Interviewer: The target is an HMA domain-containing protein, perhaps one domain of it: MTTVDALYRYSVPPTEAAVLALNNLREVYGVRRLTIDVAAKTVRVEYDATRFGEPVVRQLLRRAGLQIAEPETLVLPAPPPSPPAQPVSAPAKA
The starting binder is a nanobody, numbered here straight along its chain: EVQLVESGGGVVQPGGSLRLSCVASRISISRLIIAWYRQTPGNQRDWLATIIDDNHAAYADSVKGRFTVSRDNAKNTVYLQMNSLRPEDTALYYCRDMLYDYWGQGTLVTVSS

The two are predicted to dock like this:
């Protein structure tokens, strides 16, 4: 199972229609999780990389009406599903 | 305002083939994400297939290898090619736009022995 995270910053607040379309993207096969952070103006997409790649994710967000600020893309490797709590790693990394 | 219209349903014998069409109006089909569903009486709609673009499609295990989704942007149409049909494929077939959650009216497929 190959789950990849991608983080996108948007420059213009999405319309109500775009928010609804983004929410519906969670039902697209290969999209595992989609999280909108209104305060940070970001959308995080967890997806199956064996299904499609990051350019498809970007196209899905744009078709939904999201104005992605280029080139704000962050791809995170998924951690193992059962990590212990992390009390020691205080310094932040981007 | 997006309108989706299904067509191509009918009666076919087991082992036969049908091609369903889903025509979009008022928006280019290339801007949509089209999925096919089917429904039997008393049951929820079952997902069958989704097409994102010409190179990215997904299928439910129950139809993989027998059904193929494709699109023709010039005709603003998504197709569902159904092969090796079985009586259990008898259902109302719907296309749905995944972005704006528009549904067509459904087209009836009957597979009778």
């Amino acid at each position: 199972m190959t789950t990849v995270d991608a983080l996108y910053r948007y420059s213009v607040p999405p319309t109500e229609a775009a928010v609804l379309a983004l929410n519906n993207l969670r039902e697209v096969y290969g999209v595992r999780r989609l999280t909108i952070d209104v305060a940070a103006k970001t959308v995080r997409v967890e997806y199956d990389a064996t299904r499609f790649g990051e350019p498809v994710v970007r196209q899905l967000l744009r078709r939904a009406g999201l104005q992605i600020a280029e080139p704000e893309t962050l791809v995170l490797p998924a951690p193992p599903p059962s990590p212990p709590a992390q009390p020691v790693s205080a310094p932040a990394k981007a | 305002e997006v309108q989706l219209v299904e067509s191509g349903g009918g009666v076919v014998q087991p082992g036969g083939s049908l091609r369903l069409s889903c025509v979009a109006s008022r928006i280019s089909i290339s801007r949509l994400i089209i999925a096919w569903y089917r429904q039997t009486p008393g049951n929820q709609r079952d997902w069958l297939a989704t097409i994102i673009d010409d190179n990215h499609a997904a299928y439910a295990d129950s139809v993989k290898g027998r059904f193929t989704v494709s699109r023709d942007n010039a005709k603003n149409t998504v197709y569902l090619q159904m092969n090796s049909l079985r009586p259990e494929d008898t259902a109302l077939y719907y296309c749905r736009d995944m972005l704006y959650d528009y549904w067509g009216q459904g087209t009836l497929v009957t597979v009778s022995s």
Every structure and outcome we discuss is computed, not measured, so real experiments could show different effects on binding.

Interviewer: The first mutant carries two substitutions, both in the binder: Arg31 to Ser in CDR1 and Asp53 to Tyr in CDR2. Tell me whether the pair affects how the binder binds the target.

Designer: In the starting design, binder Arg31 only grazes the target's Arg63, and binder Asp53 has no steady contact with the target. The pair does seem to matter: binding is predicted to weaken, so the starting design remains the working design. The model doesn't settle on a reliable pose for this mutant, so no new contacts can be read for Ser31 or Tyr53. With two changes made at once, the loss can't be pinned on either.

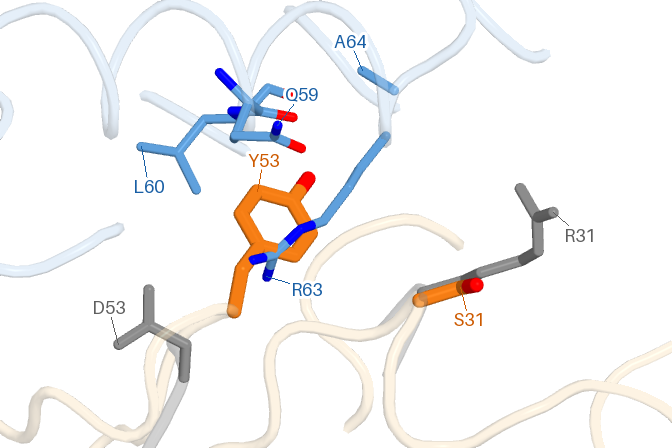
Close-up of Arg31 to Ser and Asp53 to Tyr, with the old binder side chains in gray, the new ones in orange and target residues Gln59, Leu60, Arg63 and Ala64 in blue; the mutant is laid onto the earlier design's pose. These views use one predicted model apiece and draw its polar contacts as dashes; the discussion ignores those that don't recur across predictions.

Interviewer: Next, Ile33 to Val in CDR1 together with Asp54 to Gln in CDR2. Claim: this mutant is a better binder than the working design. Agree or disagree?

Designer: Binder Ile33 packs against the target's Leu60, while binder Asp54 has no steady partner. I disagree; the prediction puts the two about equal, and the working design is kept. Val33 makes only light contact with the target's Val28, Leu60 and Arg63, and Gln54 still finds nothing steady. Val is a slightly smaller side chain but just as greasy, which probably explains why the swap is tolerated.

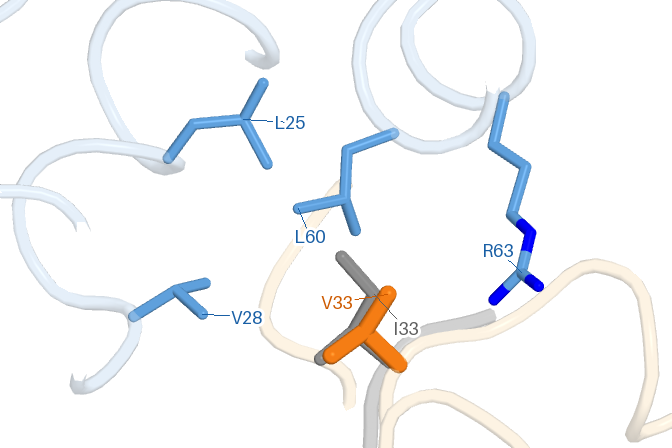
Close-up of Ile33 to Val in the binder, with target residues Leu25, Val28, Leu60 and Arg63.

Interviewer: Now Asp53 to Tyr by itself, with Arg31 left alone. What happens to binding?

Designer: Binder Asp53 sits in CDR2 without a steady contact to the target. Binding is expected to decrease, and the working design doesn't change. Again there is no dependable pose, so Tyr53's contacts are unknown. What this mutant does show is that Tyr53 is enough to weaken predicted binding without any change at position 31. The substitution removes a negative charge, which may matter, though no steady contact proves it.

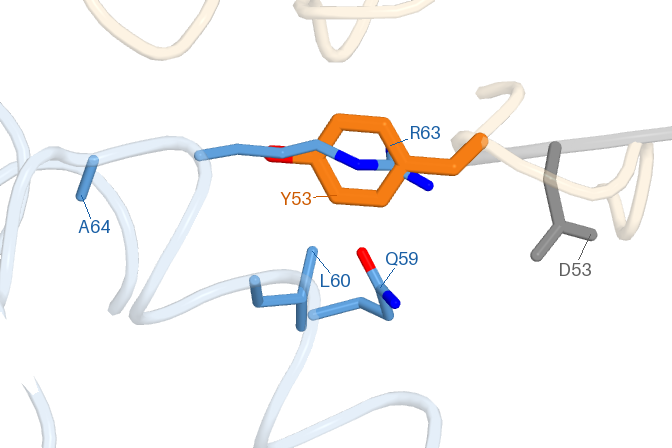
Close-up of Asp53 to Tyr in the binder, laid onto the earlier design's pose, with target residues Gln59, Leu60, Arg63 and Ala64.

Interviewer: Keep Tyr at 53 and add a change beside it: Ile52 to Leu plus Asp53 to Tyr. Could that cost the binder some of its grip on the target?

Designer: Binder Ile52 has much to lose. It packs against the target's Val28, Phe52 and Val56, and its backbone hydrogen-bonds to the target's Arg63. Asp53 has no steady contact. Yes, the grip is predicted to loosen, and the working design stands. The model gives no trustworthy placement for either new residue. Since Tyr53 alone already weakens predicted binding, this mutant can't tell us what Leu52 contributes.

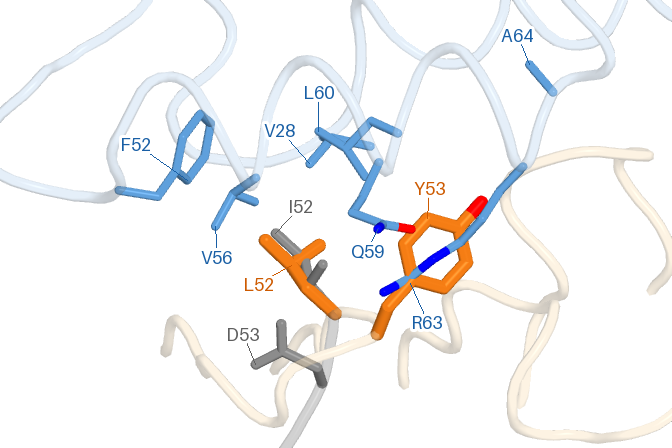
Close-up of Ile52 to Leu and Asp53 to Tyr in the binder, laid onto the earlier design's pose, with target residues Val28, Phe52, Val56, Gln59, Leu60, Arg63 and Ala64.

Interviewer: The next mutant joins Arg31 to Ser in CDR1 with Met98 to Ile in CDR3. Might it be expected to bind the target more poorly?

Designer: Binder Arg31 just brushes the target's Arg63, and binder Met98 packs against the target's Glu27 and Val28. No; it is predicted to bind better, and it becomes the working design. Ser31 still only brushes Arg63. Ile98 packs against the target's Asn24 and Val28, and its backbone now hydrogen-bonds to Asn24. Removing a positive charge near the target's own Arg63 may help too, but the two substitutions came together, so the credit stays shared.

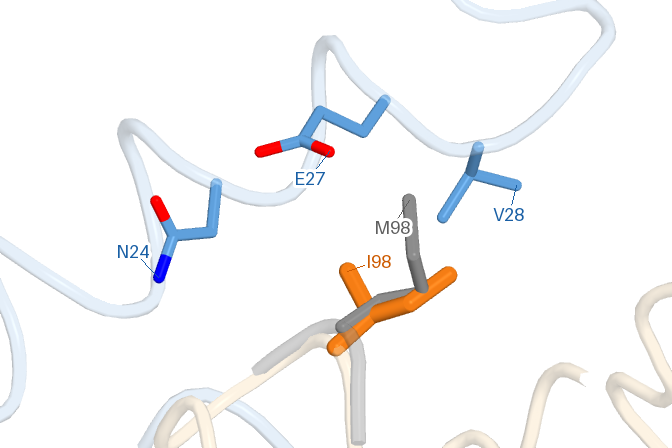
Close-up of Met98 to Ile in the binder, with target residues Asn24, Glu27 and Val28.

Interviewer: On that new background, take Ile52 to Gln and Leu99 to Thr. Tell me whether this affects how the binder binds the target.

Designer: Binder Ile52 now packs against the target's Leu60 as well as Val28, Phe52 and Val56, and keeps its backbone hydrogen bond to Arg63. Binder Leu99, in CDR3, packs against the target's Ala21, Leu25, Arg63 and Ala64, with a backbone hydrogen bond to Asn24. It seems to, and strongly: binding is predicted to weaken by a large margin, so the mutant is dropped. No confident contacts can be read for Gln52 or Thr99. Both new side chains are more polar than the ones they replace, a likely poor match for greasy surroundings.

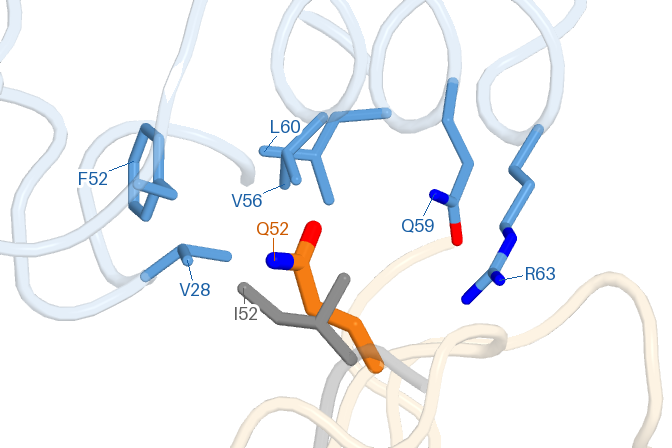
Close-up of Ile52 to Gln in the binder, laid onto the earlier design's pose, with target residues Val28, Phe52, Val56, Gln59, Leu60 and Arg63.

Interviewer: Claim: a mutant with Ser30 to Tyr in CDR1 and Leu99 to Ile in CDR3 is a better binder than the working design. Agree or disagree?

Designer: Binder Ser30 gives a backbone hydrogen bond to the target's Arg63, and Leu99 has the packing and the Asn24 bond I just described. Disagree; it is predicted to bind far worse, and the working design holds. The pose is too uncertain to show what Tyr30 or Ile99 would touch. Ile is as greasy as Leu but branches differently, so shape may count at 99, yet the much bulkier Tyr30 could equally be to blame.

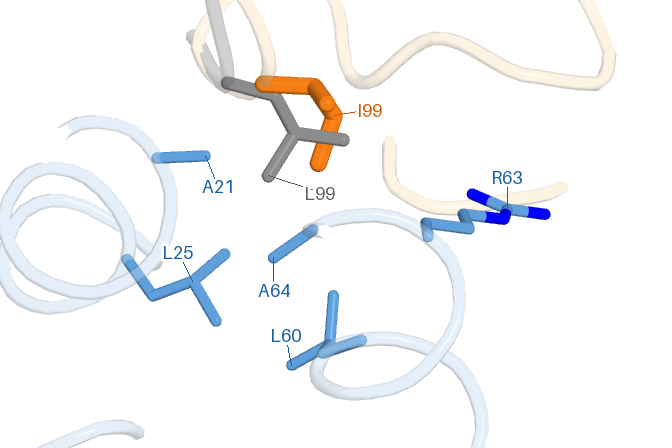
Close-up of Leu99 to Ile in the binder, with target residues Ala21, Leu25, Leu60, Arg63 and Ala64.

Interviewer: Suppose Ile33 becomes Met, and nothing else changes. What happens to binding?

Designer: In the working design, binder Ile33 packs against the target's Val28 and Leu60. Binding is predicted to fall sharply, and the mutant isn't kept. Met33 has no reliable pose, so its contacts stay unknown. As this is a single substitution, the predicted loss belongs to it. Met is greasy too, but longer, and the likely trouble is fitting that extra length.

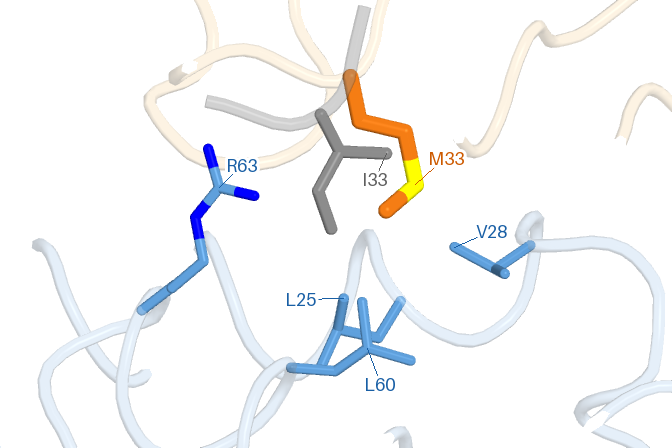
Close-up of Ile33 to Met in the binder, with target residues Leu25, Val28, Leu60 and Arg63.

Interviewer: Back to CDR2, with Ile52 to Leu and Asp53 to Phe. Could this pair cost the binder some of its grip on the target?

Designer: Binder Ile52 holds its four greasy neighbors and its backbone bond to the target's Arg63; Asp53 lightly touches the target's Gln59 and Arg63. Yes, the grip is expected to loosen, and the working design is unchanged. Here the new contacts can be read. Phe53 packs against Gln59, Leu60 and Arg63, but Leu52 keeps only Phe52. Elsewhere, binder Leu32 loses its backbone bond to Arg63, and binder His56 loses its packing on Phe52 and Val56. The new aromatic contacts apparently don't repay those losses.

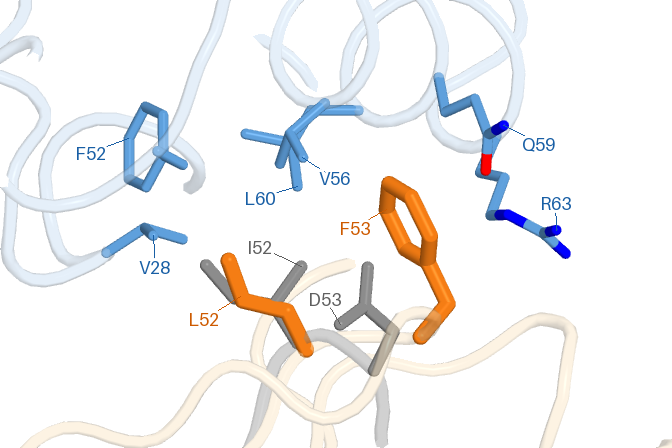
Close-up of Ile52 to Leu and Asp53 to Phe, with the old binder laid onto the new pose and target residues Val28, Phe52, Val56, Gln59, Leu60 and Arg63.

Interviewer: Ile52 to Tyr, along with Tyr100 to Phe in CDR3. Might this mutant be expected to bind the target more poorly?

Designer: Ile52 has the same contacts as before. Binder Tyr100 uses its side chain to hydrogen-bond to the backbone of the target's Arg63. Yes, much poorer binding is predicted, and the mutant goes no further. Neither new residue has a dependable pose. Phe lacks Tyr's hydroxyl, so it can't make that side-chain hydrogen bond; Tyr52 is also far larger than Ile, and the pair leaves the two effects tangled.

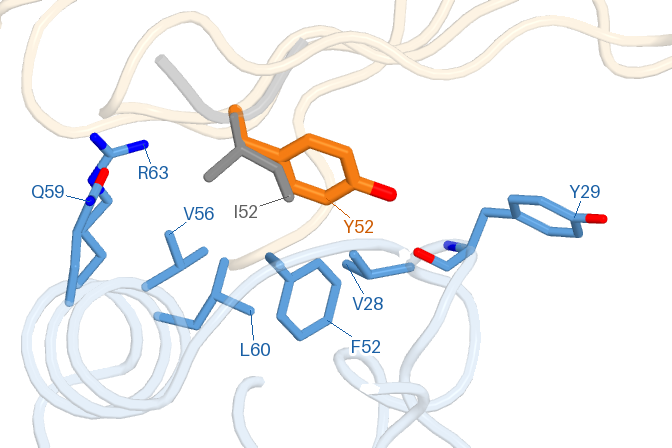
Close-up of Ile52 to Tyr in the binder, laid onto the earlier design's pose, with target residues Val28, Tyr29, Phe52, Val56, Gln59, Leu60 and Arg63.

Interviewer: Ile33 to Val with Asp54 to Gln again, this time on the background with Ser31 and Ile98. Tell me whether it affects how the binder binds the target.

Designer: Binder Ile33 packs against the target's Val28 and Leu60 here, and Asp54 still lacks a steady contact. It seems to: binding is predicted to improve, and this mutant becomes the working design. Val33 touches Val28, Leu60 and Arg63 only lightly, and Gln54 touches nothing steadily. Those contacts don't explain the gain, nor why the same pair made no clear difference on the starting design.

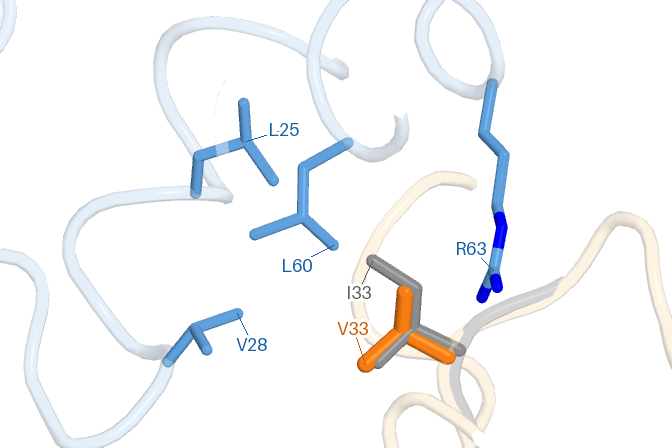
Close-up of Ile33 to Val in the binder on the later background, with target residues Leu25, Val28, Leu60 and Arg63.

Interviewer: Claim: changing that Val33 to Gln gives a better binder than the working design. Agree or disagree?

Designer: Binder Val33 lies lightly against the target's Val28, Leu60 and Arg63. Disagree; binding is predicted to be far worse, and Val33 stays. The model offers no firm pose for Gln33. Gln is both longer and more polar than Val, and either property could hurt beside Val28 and Leu60.

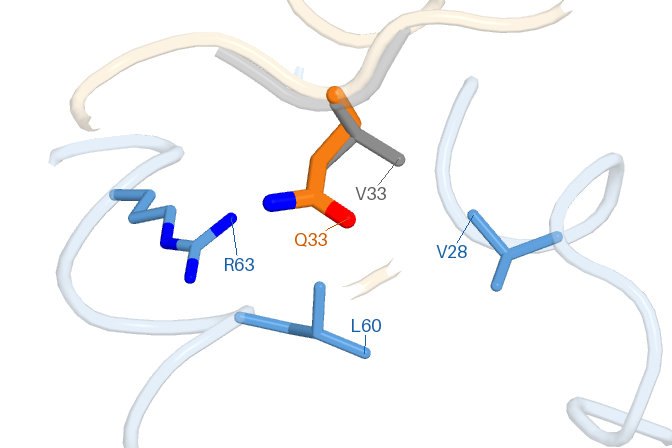
Close-up of Val33 to Gln in the binder, laid onto the earlier design's pose, with target residues Val28, Leu60 and Arg63.

Interviewer: Two CDR3 substitutions now: Arg96 to Tyr and Tyr100 to Glu. What happens to binding?

Designer: Binder Arg96 forms a salt bridge with the target's Glu27. Binder Tyr100 packs against the target's Ala21, and its side chain hydrogen-bonds to the backbone of Arg63. Binding is predicted to drop steeply, so the working design is retained. No reliable contacts emerge for Tyr96 or Glu100. Tyr carries no positive charge to pair with Glu27, which likely contributes, but the Glu100 change can't be separated from it.

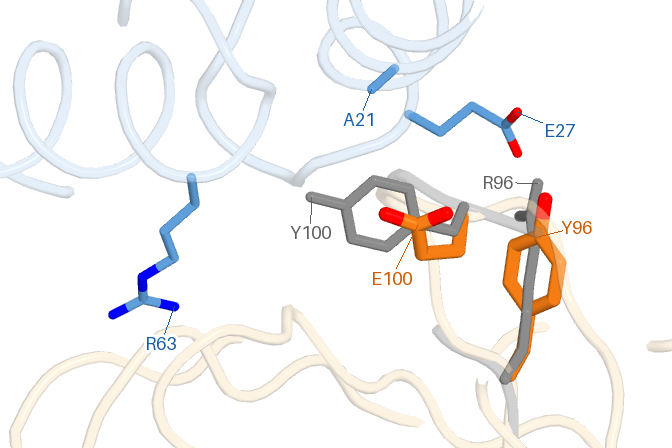
Close-up of Arg96 to Tyr and Tyr100 to Glu in the binder, laid onto the earlier design's pose, with target residues Ala21, Glu27 and Arg63.

Interviewer: Just one change next door, Asp101 to Asn. Could it cost the binder some of its grip on the target?

Designer: Binder Asp101, near the end of CDR3, barely reaches the target's Asn24. No, the grip is predicted to tighten, and this single substitution joins the working design. Asn101 has no steady contact with the target, so the contacts don't account for the gain. The swap does remove a negative charge at nearly constant size, but whether that is the cause remains open.

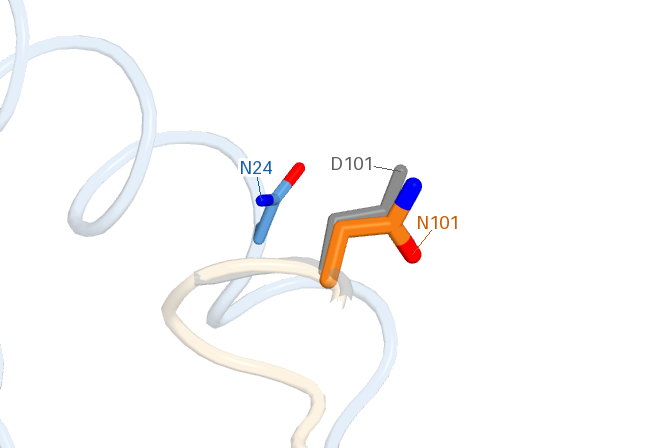
Close-up of Asp101 to Asn in the binder, with target residue Asn24.

Interviewer: Ile52 to Leu returns, now with Ala58 to Asn, also in CDR2. Might this mutant be expected to bind the target more poorly?

Designer: Binder Ile52 packs against the target's Val28, Phe52, Val56 and Leu60 and has its backbone bond to Arg63; binder Ala58 packs against the target's Tyr29. Yes, poorer binding is predicted, and the working design is untouched. Most contacts survive: Leu52 loses only Leu60, Asn58 still packs against Tyr29, and binder Leu99 gains Ala21. So the contact picture offers little explanation, and the blame can't be divided.

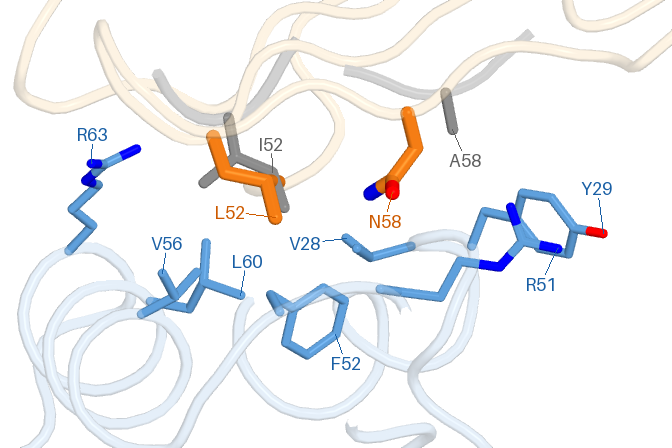
Close-up of Ile52 to Leu and Ala58 to Asn in the binder, with target residues Val28, Tyr29, Arg51, Phe52, Val56, Leu60 and Arg63.

Interviewer: Ser31 to Ile with Asp53 to Gly. Tell me whether this affects how the binder binds the target.

Designer: Binder Ser31 and Asp53 each touch the target's Arg63 only lightly. It seems to: binding is predicted to weaken greatly, and the mutant is set aside. Neither Ile31 nor Gly53 gets a confident pose. Gly53, like Tyr and Phe there, gives up Asp's negative charge near the positive Arg63, a plausible part of the loss, though Ile31 may share it.

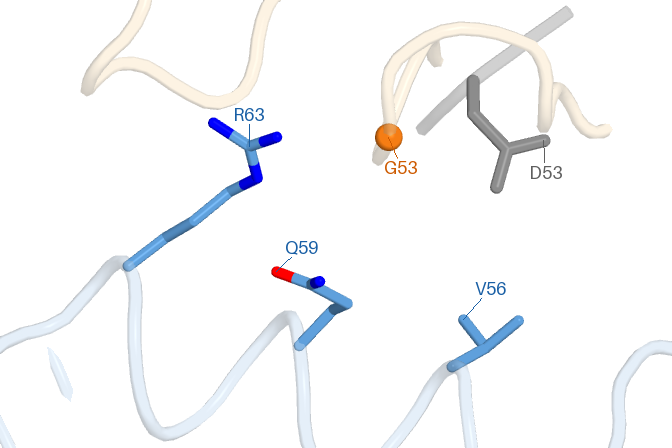
Close-up of Asp53 to Gly in the binder, with target residues Val56, Gln59 and Arg63.

Interviewer: That was the last mutant. Which design stands as the best?

Designer: The one carrying Ser31, Val33, Gln54, Ile98 and Asn101. It is predicted to bind far better than the start, with moderate confidence in its interface. The full sequence is: EVQLVESGGGVVQPGGSLRLSCVASRISISSLVIAWYRQTPGNQRDWLATIIDQNHAAYADSVKGRFTVSRDNAKNTVYLQMNSLRPEDTALYYCRDILYNYWGQGTLVTVSS

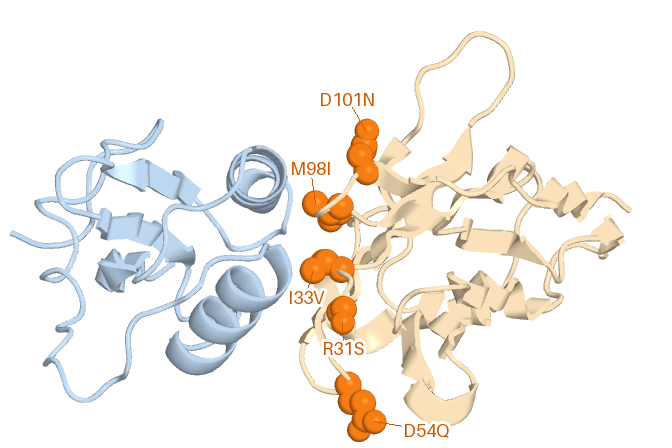
The whole final complex, with the target in pale blue, the binder in pale orange and the side chains that differ from the start as orange spheres.

Interviewer: So what does this target want from a binder?

Designer: The predictions favor a greasy center with polar anchors around it. At binder position 52, keep Ile against the target's Val28, Phe52, Val56 and Leu60; every mutant with Leu, Gln or Tyr there is predicted to be weaker, though each had a second change. At 33, favor a compact greasy side chain: Val is tolerated or better alongside Gln54, while Met and Gln each fail alone.

In CDR3, keep Leu99 and favor Ile98, remembering that Ile98 arrived with Ser31. Keep Arg96 for the target's Glu27 and Tyr100 for the backbone of Arg63; their replacements were tested only in pairs. Asn101 is favored on its own, for reasons the contacts don't show.

At 53, keep Asp: Tyr alone weakens predicted binding, and Phe and Gly do no better in pairs. Ser suits 31, if less certainly. Above all, avoid long or polar side chains at 33, and don't assume that added aromatic contact, as with Phe53, will pay for packing lost elsewhere.